The binder, a nanobody, covers a mostly helical surface of ACP phosphodiesterase from Alteromonadaceae, where aromatic and aliphatic side chains lie among charged ones, along with neighbouring loops and the target's N-terminus. All structures and binding outcomes here are computed predictions, not measurements.

Target sequence: MGTANLNYLAHIQLAHHSGTSKLGNFLGDFVKGYDLSRFPVSIQQGIELHRAIDSYTDNHPITADLRRLFPPELRRMAGVIIDVYFDHLLCRQWHCYNTNVQSEVLDGFYAELAATQLSVGPRFDRVKQGLIEYRWLTDYAEIEGVIRAYQHIEQRLKGKIRFADGAATLITHRHKEMHHAFEQLYPQLQQFVVKKTTNC

Starting binder sequence: QVQLQESGGGLVQPGGSLRLSCAASGLSLSKYLASWYRQAPGKERELVATTSNSGSSTQYADSVKGRFTISRDNAKNTVSLQMNSLKPEDTAVYYCNLFYGIGSFDLEYWGQGTQVTVSS

The predicted pose of the binder on its target:
Amino acid sequence: MGTANLNYLAHIQLAHHSGTSKLGNFLGDFVKGYDLSRFPVSIQQGIELHRAIDSYTDNHPITADLRRLFPPELRRMAGVIIDVYFDHLLCRQWHCYNTNVQSEVLDGFYAELAATQLSVGPRFDRVKQGLIEYRWLTDYAEIEGVIRAYQHIEQRLKGKIRFADGAATLITHRHKEMHHAFEQLYPQLQQFVVKKTTNC
Amino acid sequence: QVQLQESGGGLVQPGGSLRLSCAASGLSLSKYLASWYRQAPGKERELVATTSNSGSSTQYADSVKGRFTISRDNAKNTVSLQMNSLKPEDTAVYYCNLFYGIGSFDLEYWGQGTQVTVSS
């Protein structure tokens, strides 16, 4: 819960940026274990990059500094709060990180997802269907969508972890710090994935 | 507070019809993958039907194809299952399911279920 692992949109953009498989990177959220030999090499490389991105983000000093701005009662949910809000920032600032328009990158991913015969379990099958049909990847482009996501996550937890109002307050009052952290971190992530893929 | 409330179950004779409805509150249904599942006594819960906006991605279990129709009304925030030509093997508790899987935390909601009994 407390780790910042980025959501699907960031992973897809970083795969695009590095010239690696978007589907392979996406599969990193569904495939468990170290043995990837059952997959094509491009998919193996995508899953490995996804895992490297998560480790890099979670261990990054910028991420650690950002968590310190969280009041103690929100720290348990810090990873979720940051992940959803960073997807929002990526949507809003897309042109700062991409030469291609967002729809071109996402339509390419949706075509790849629709064409694949790979199935890695029921959760993958449901997310694949939902993404293709409802285009969930840009739902956080508006801040109201972010706030609703926090509220729905809180209700899924049956109120045992009350964080949604505090998170909404935090992203409003600390928006400059959140923006600064993203704007420092994301270019470093883009450099990391290029270096990682060219050193192979 | 997200809540799903199923209705429309009951006792019906073989060959009869029922229409199940699932009313969602606390969220907008239009963002969610919506499905109906059923569970007969002593059996595992099984997928019956999944929604589609276009009709081309709608999925039905083989055992209900041609007899059941899933539909959604996003303005009323409801998902429905029209069940025709009912058979005794359709007897089960029917559950509404909503799923939204994006990123590190899936959102999934279940209704409490409505009993459908098909017997003479």

Each design is built on, and compared with, the parent sequence, meaning the best one so far.

## Design 1: I102V

Binder I102, in CDR3, rests against target Y8, W136, L137 and Y140. Shortening it to valine leaves predicted affinity about the same, and the change is not kept. Of those partners, V102 retains only Y140, which suggests that the others add little at this position in this pose.

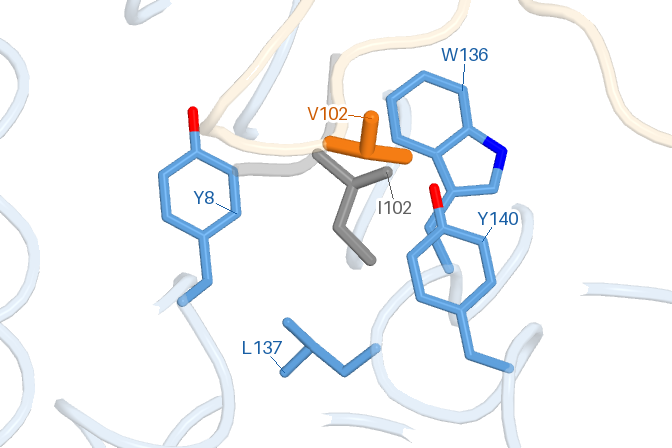
I102V is shown with the old side chain in gray, the new one in orange, and target Y8, W136, L137 and Y140 in blue. In every panel, a dashed line is a polar contact in that particular model; the text goes by what most predictions agree on, which may be fewer bonds.

## Design 2: S104R

In CDR3, binder S104 hydrogen-bonds to target D83 and, through its backbone, to target N7. With arginine here, predicted affinity is higher, and this design becomes the parent sequence. R104 forms a salt bridge with target D83. The charge pairing probably outweighs a lost hydrogen bond from binder Y109 to the backbone of target H152.

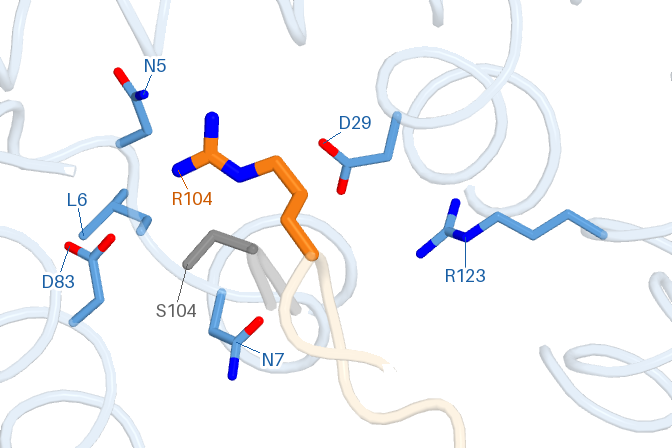
S104R is shown with target N5, L6, N7, D29, D83 and R123.

## Design 3: L29T+S52G+G101L

Binder L29 in CDR1 has no steady target contact, S52 in CDR2 touches and hydrogen-bonds to target E133, and G101 in CDR3 only grazes target Y8, V127 and W136. Together the changes give higher predicted affinity, and all three are carried forward.

L101 now lies against target Y8, V127 and W136, while T29 has no steady partner and G52 makes little contact. Nearby, binder I102 gains target A149 and H152, the G103 backbone bonds to target Y140 instead of R123, and R104 loses its salt bridge to target D83. Leucine covering a hydrophobic patch is a plausible source of the gain, but its share cannot be isolated.

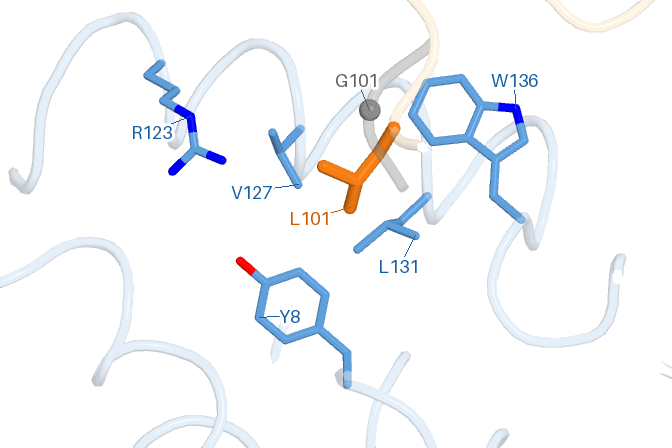
G101L is shown with target Y8, R123, V127, L131 and W136.

## Design 4: L101V

Valine replaces binder L101, which contacts target Y8, V127 and W136. Predicted affinity is lower, so leucine stays. V101 reaches the same residues, but its shorter, beta-branched side chain may fill the space less well. Binder R104 also loses a hydrogen bond to target H50 while gaining contact with target D29, so the cost could be partly indirect.

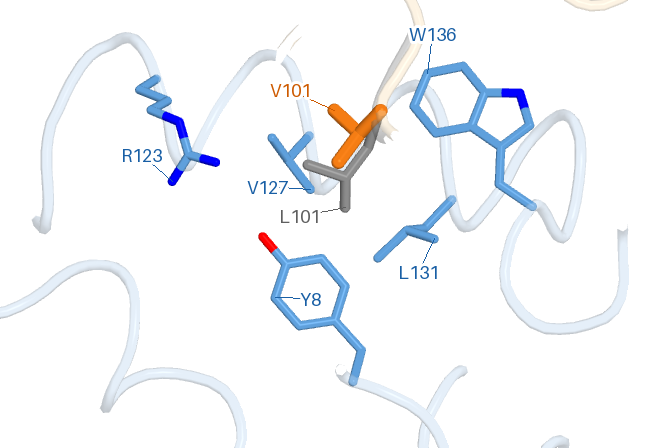
L101V is shown with target Y8, R123, V127, L131 and W136.

## Design 5: I102V

In the current parent sequence, binder I102 sits against target A149, H152 and I153. This time valine gives higher predicted affinity and is kept. V102 touches target Y140, A149 and I153, the binder's G26 backbone bonds to target Q155, and binder Y109 takes over from F105 against target R156. Position 102 has different neighbours than in design 1, and the smaller side chain seems to suit them better.

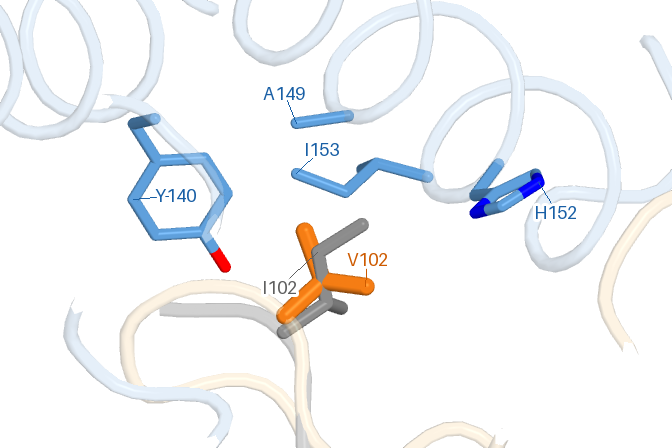
I102V is shown with target Y140, A149, H152 and I153.

## Design 6: E108D

Binder E108 in CDR3 forms a salt bridge with target R126. Predicted affinity is essentially unchanged with aspartate, and the parent sequence stands. D108 makes the same bridge, so the flexible arginine apparently accommodates either length of acid.

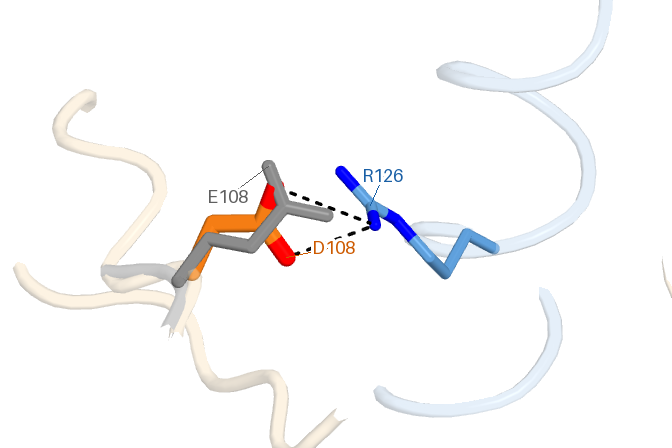
E108D is shown with target R126.

## Design 7: G26E+Y100V+F105N

The backbone of binder G26 in CDR1 bonds to target Q155. In CDR3, Y100 lies against target W136 and H152, and F105 against target M1, V80 and I153. The combination has lower predicted affinity and is dropped.

E26 only brushes target Q155, V100 keeps target W136 alone, and N105 scarcely reaches target I153. Removing aromatic rings from a largely nonpolar surface is a likely cause, although the lost backbone bond may matter too, and no single change can be blamed.

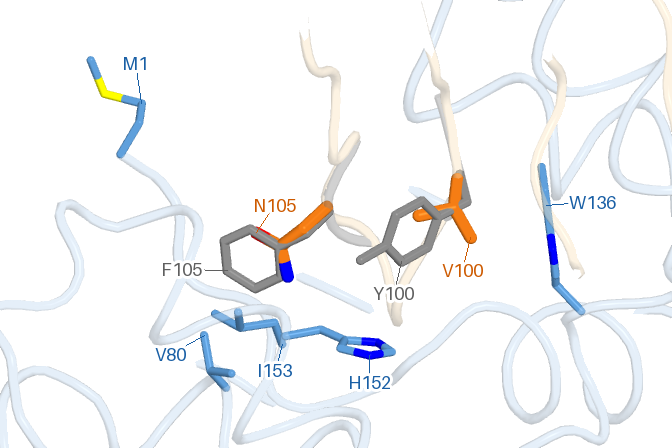
F105N and Y100V are shown with target M1, V80, W136, H152 and I153.

## Design 8: N53G

Binder N53 in CDR2 leans on target Y134 and makes backbone hydrogen bonds to target E133 and Y134. Glycine lowers predicted affinity, so asparagine remains. G53 is left with marginal contact to both, although the binder's G52 backbone picks up a bond to target Y134. Glycine removes the side chain and probably loosens the turn that positions the backbone for bonding.

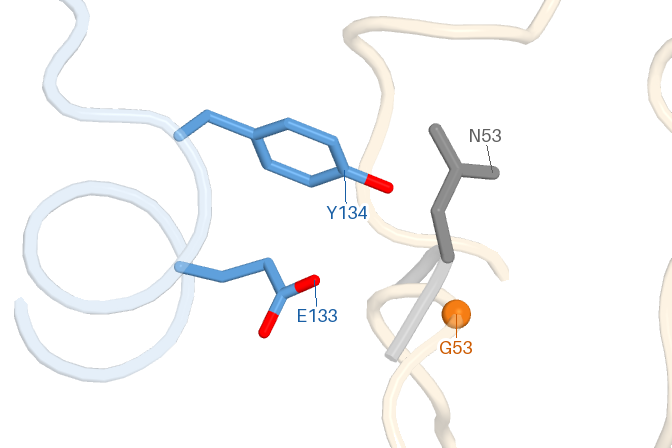
N53G is shown with target E133 and Y134.

## Design 9: Y100F

This change removes the hydroxyl from binder Y100, which touches target W136 and H152. Predicted affinity stays level, and tyrosine is retained. F100 keeps both partners, suggesting that the ring does the work and the hydroxyl is dispensable.

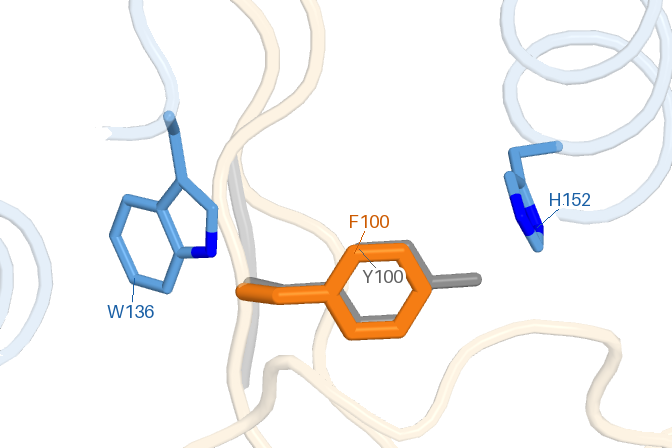
Y100F is shown with target W136 and H152.

## Design 10: N97Y+F105Y+Y109N

In the binder's CDR3, N97 hydrogen-bonds to target R126, F105 contacts target M1, V80 and I153, and Y109 rests on target R156. The result is similar predicted affinity, and none of the changes is adopted.

Y97 both bonds to and lies against target R126, while binder E108 loses its salt bridge there. Y105 touches target V80, I153 and R156, and N109 has no steady partner. Gains and losses may cancel, or each change may matter little.

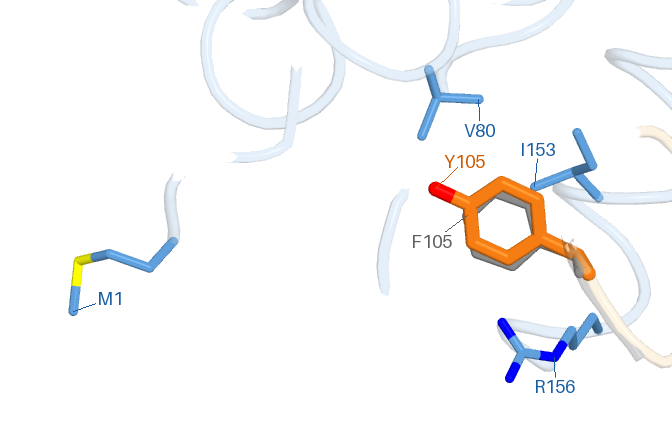
F105Y is shown with target M1, V80, I153 and R156.

## Design 11: L101F

Binder L101, now touching target Y8 and W136, becomes phenylalanine. Predicted affinity comes out lower, and the parent sequence keeps leucine. F101 holds both contacts and adds target V127, but binder G26 loses its bond to target Q155, and binder F105 replaces Y109 against target R156. The ring may be bulky enough to shift the binder. Since valine also does worse, the site seems to favor leucine's size and shape.

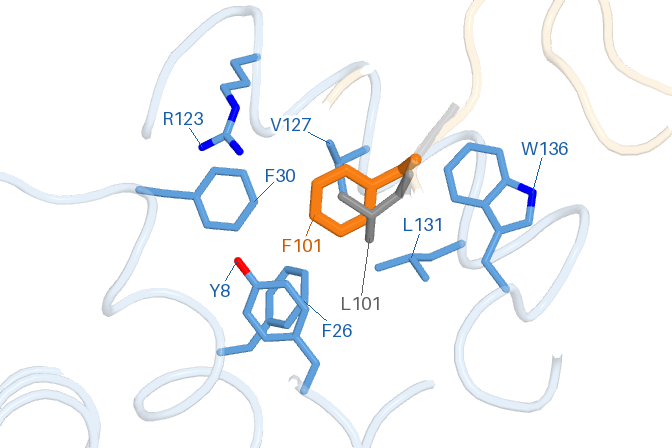
L101F is shown with target Y8, F26, F30, V127, L131 and W136.

## Design 12: S35D

Binder S35 in CDR1 is just within reach of target R126. Aspartate makes no clear difference to predicted affinity and is not carried forward. D35 forms a salt bridge with that arginine, and binder T50 gains a hydrogen bond to target Q129, so the contacts alone do not explain the result. Target R126 already pairs with binder E108, and another acid may only repay the cost of shedding its water.

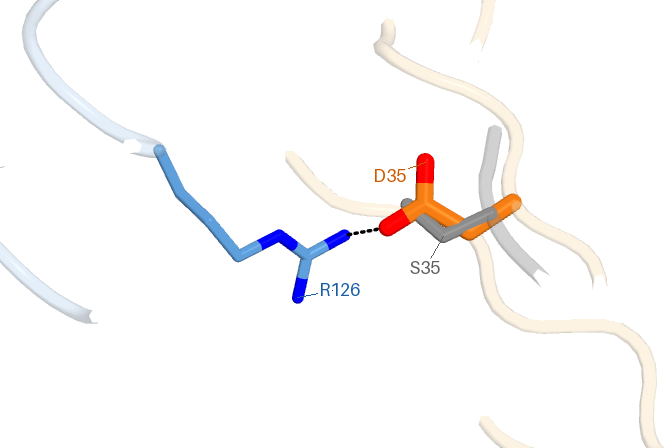
S35D is shown with target R126.

## Design 13: R104S

Binder R104 now forms salt bridges with target D29 and D54, hydrogen-bonds to target H50 and the backbone of target N5 and L6, and lies along target N7 and Y8. Returning to serine gives lower predicted affinity, so arginine stays. S104 merely skims target N7, Y8 and R123. As in design 2, length and positive charge appear to suit this acidic region, even though the arginine's modelled partners have changed.

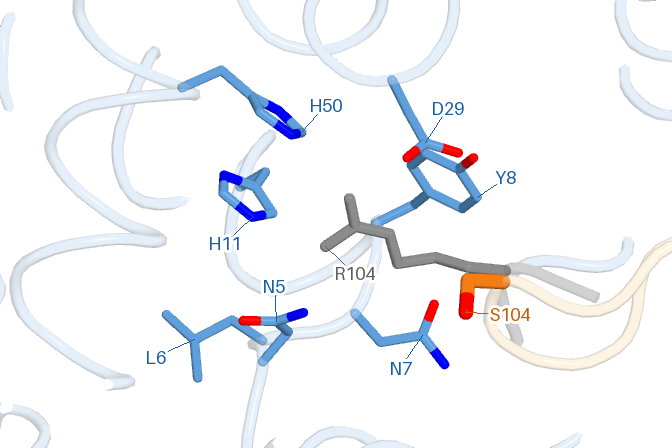
R104S is shown with target N5, L6, N7, Y8, H11, D29 and H50.

## Design 14: N53F

Phenylalanine replaces binder N53, which contacts target Y134 and bonds through its backbone to target E133 and Y134. Predicted affinity is comparable, and the parent sequence is unchanged. F53 preserves these interactions, and binder S56 adds a hydrogen bond to target E133. Set beside N53G, this suggests that having a side chain and holding the backbone in place matter more than polarity.

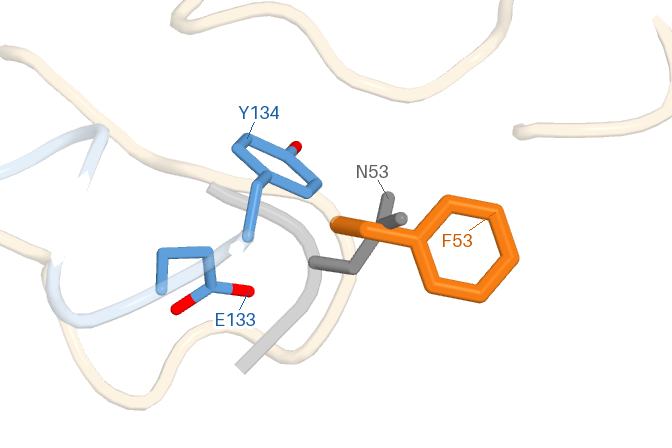
N53F is shown with target E133 and Y134.

## Design 15: L33Q

Binder L33 in CDR1 sits on a target helix at R126, Q129 and G130. With glutamine, predicted affinity is lower, and the change is discarded. Q33 moves to target Y134 and W136, where binder K31 loses its packing, and binder T29 loses contact with target H152. Leucine probably fits the flat spot at target G130 better than a polar amide, which appears to unsettle the rest of CDR1.

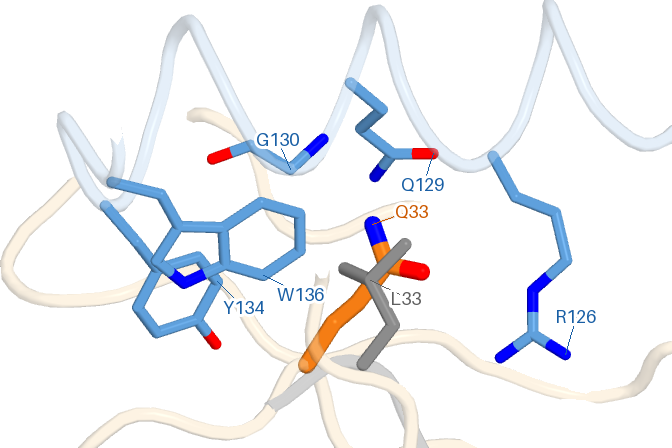
L33Q is shown with target R126, Q129, G130, Y134 and W136.

## The resulting binder

The best sequence is that of design 5, which carries L29T+S52G+G101L+I102V+S104R. Its predicted affinity is far higher than that of the starting binder, and its interface is modelled with confidence.

Final binder sequence: QVQLQESGGGLVQPGGSLRLSCAASGLSTSKYLASWYRQAPGKERELVATTGNSGSSTQYADSVKGRFTISRDNAKNTVSLQMNSLKPEDTAVYYCNLFYLVGRFDLEYWGQGTQVTVSS

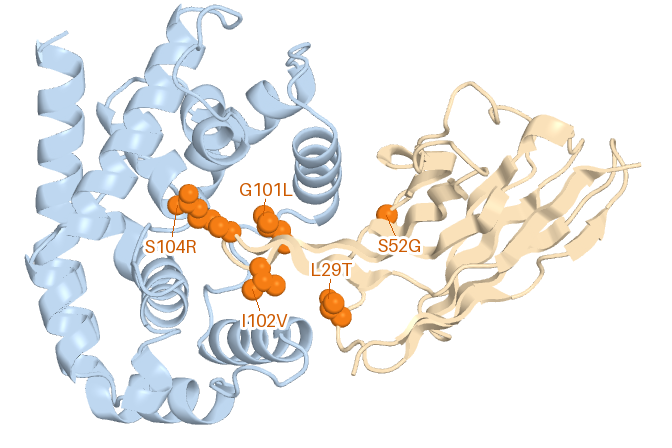
The whole final complex is shown with the target in pale blue, the binder in pale orange, and side chains that differ from the start as orange spheres.

## What the predictions favor

CDR3 carries much of the interface. The predictions favor arginine at binder position 104, reaching target D29 and D54, and leucine at 101, against target Y8 and W136. Valine is preferred at binder position 102 once it faces target A149 and I153. Aromatic rings at binder positions 100 and 105 look worth keeping: tyrosine and phenylalanine serve equally at 100, while the evidence at 105 comes only from combined changes.

Elsewhere in the binder, the predictions favor leucine at 33 and a residue at 53 that maintains the backbone bonds to target E133 and Y134, as asparagine and phenylalanine both do. Either acid at binder position 108 pairs with target R126, and a further acid nearby brings no predicted gain.

The binder changes to avoid, on these predictions, are valine or phenylalanine at 101, serine at 104, glycine at 53, glutamine at 33, and the combination G26E+Y100V+F105N.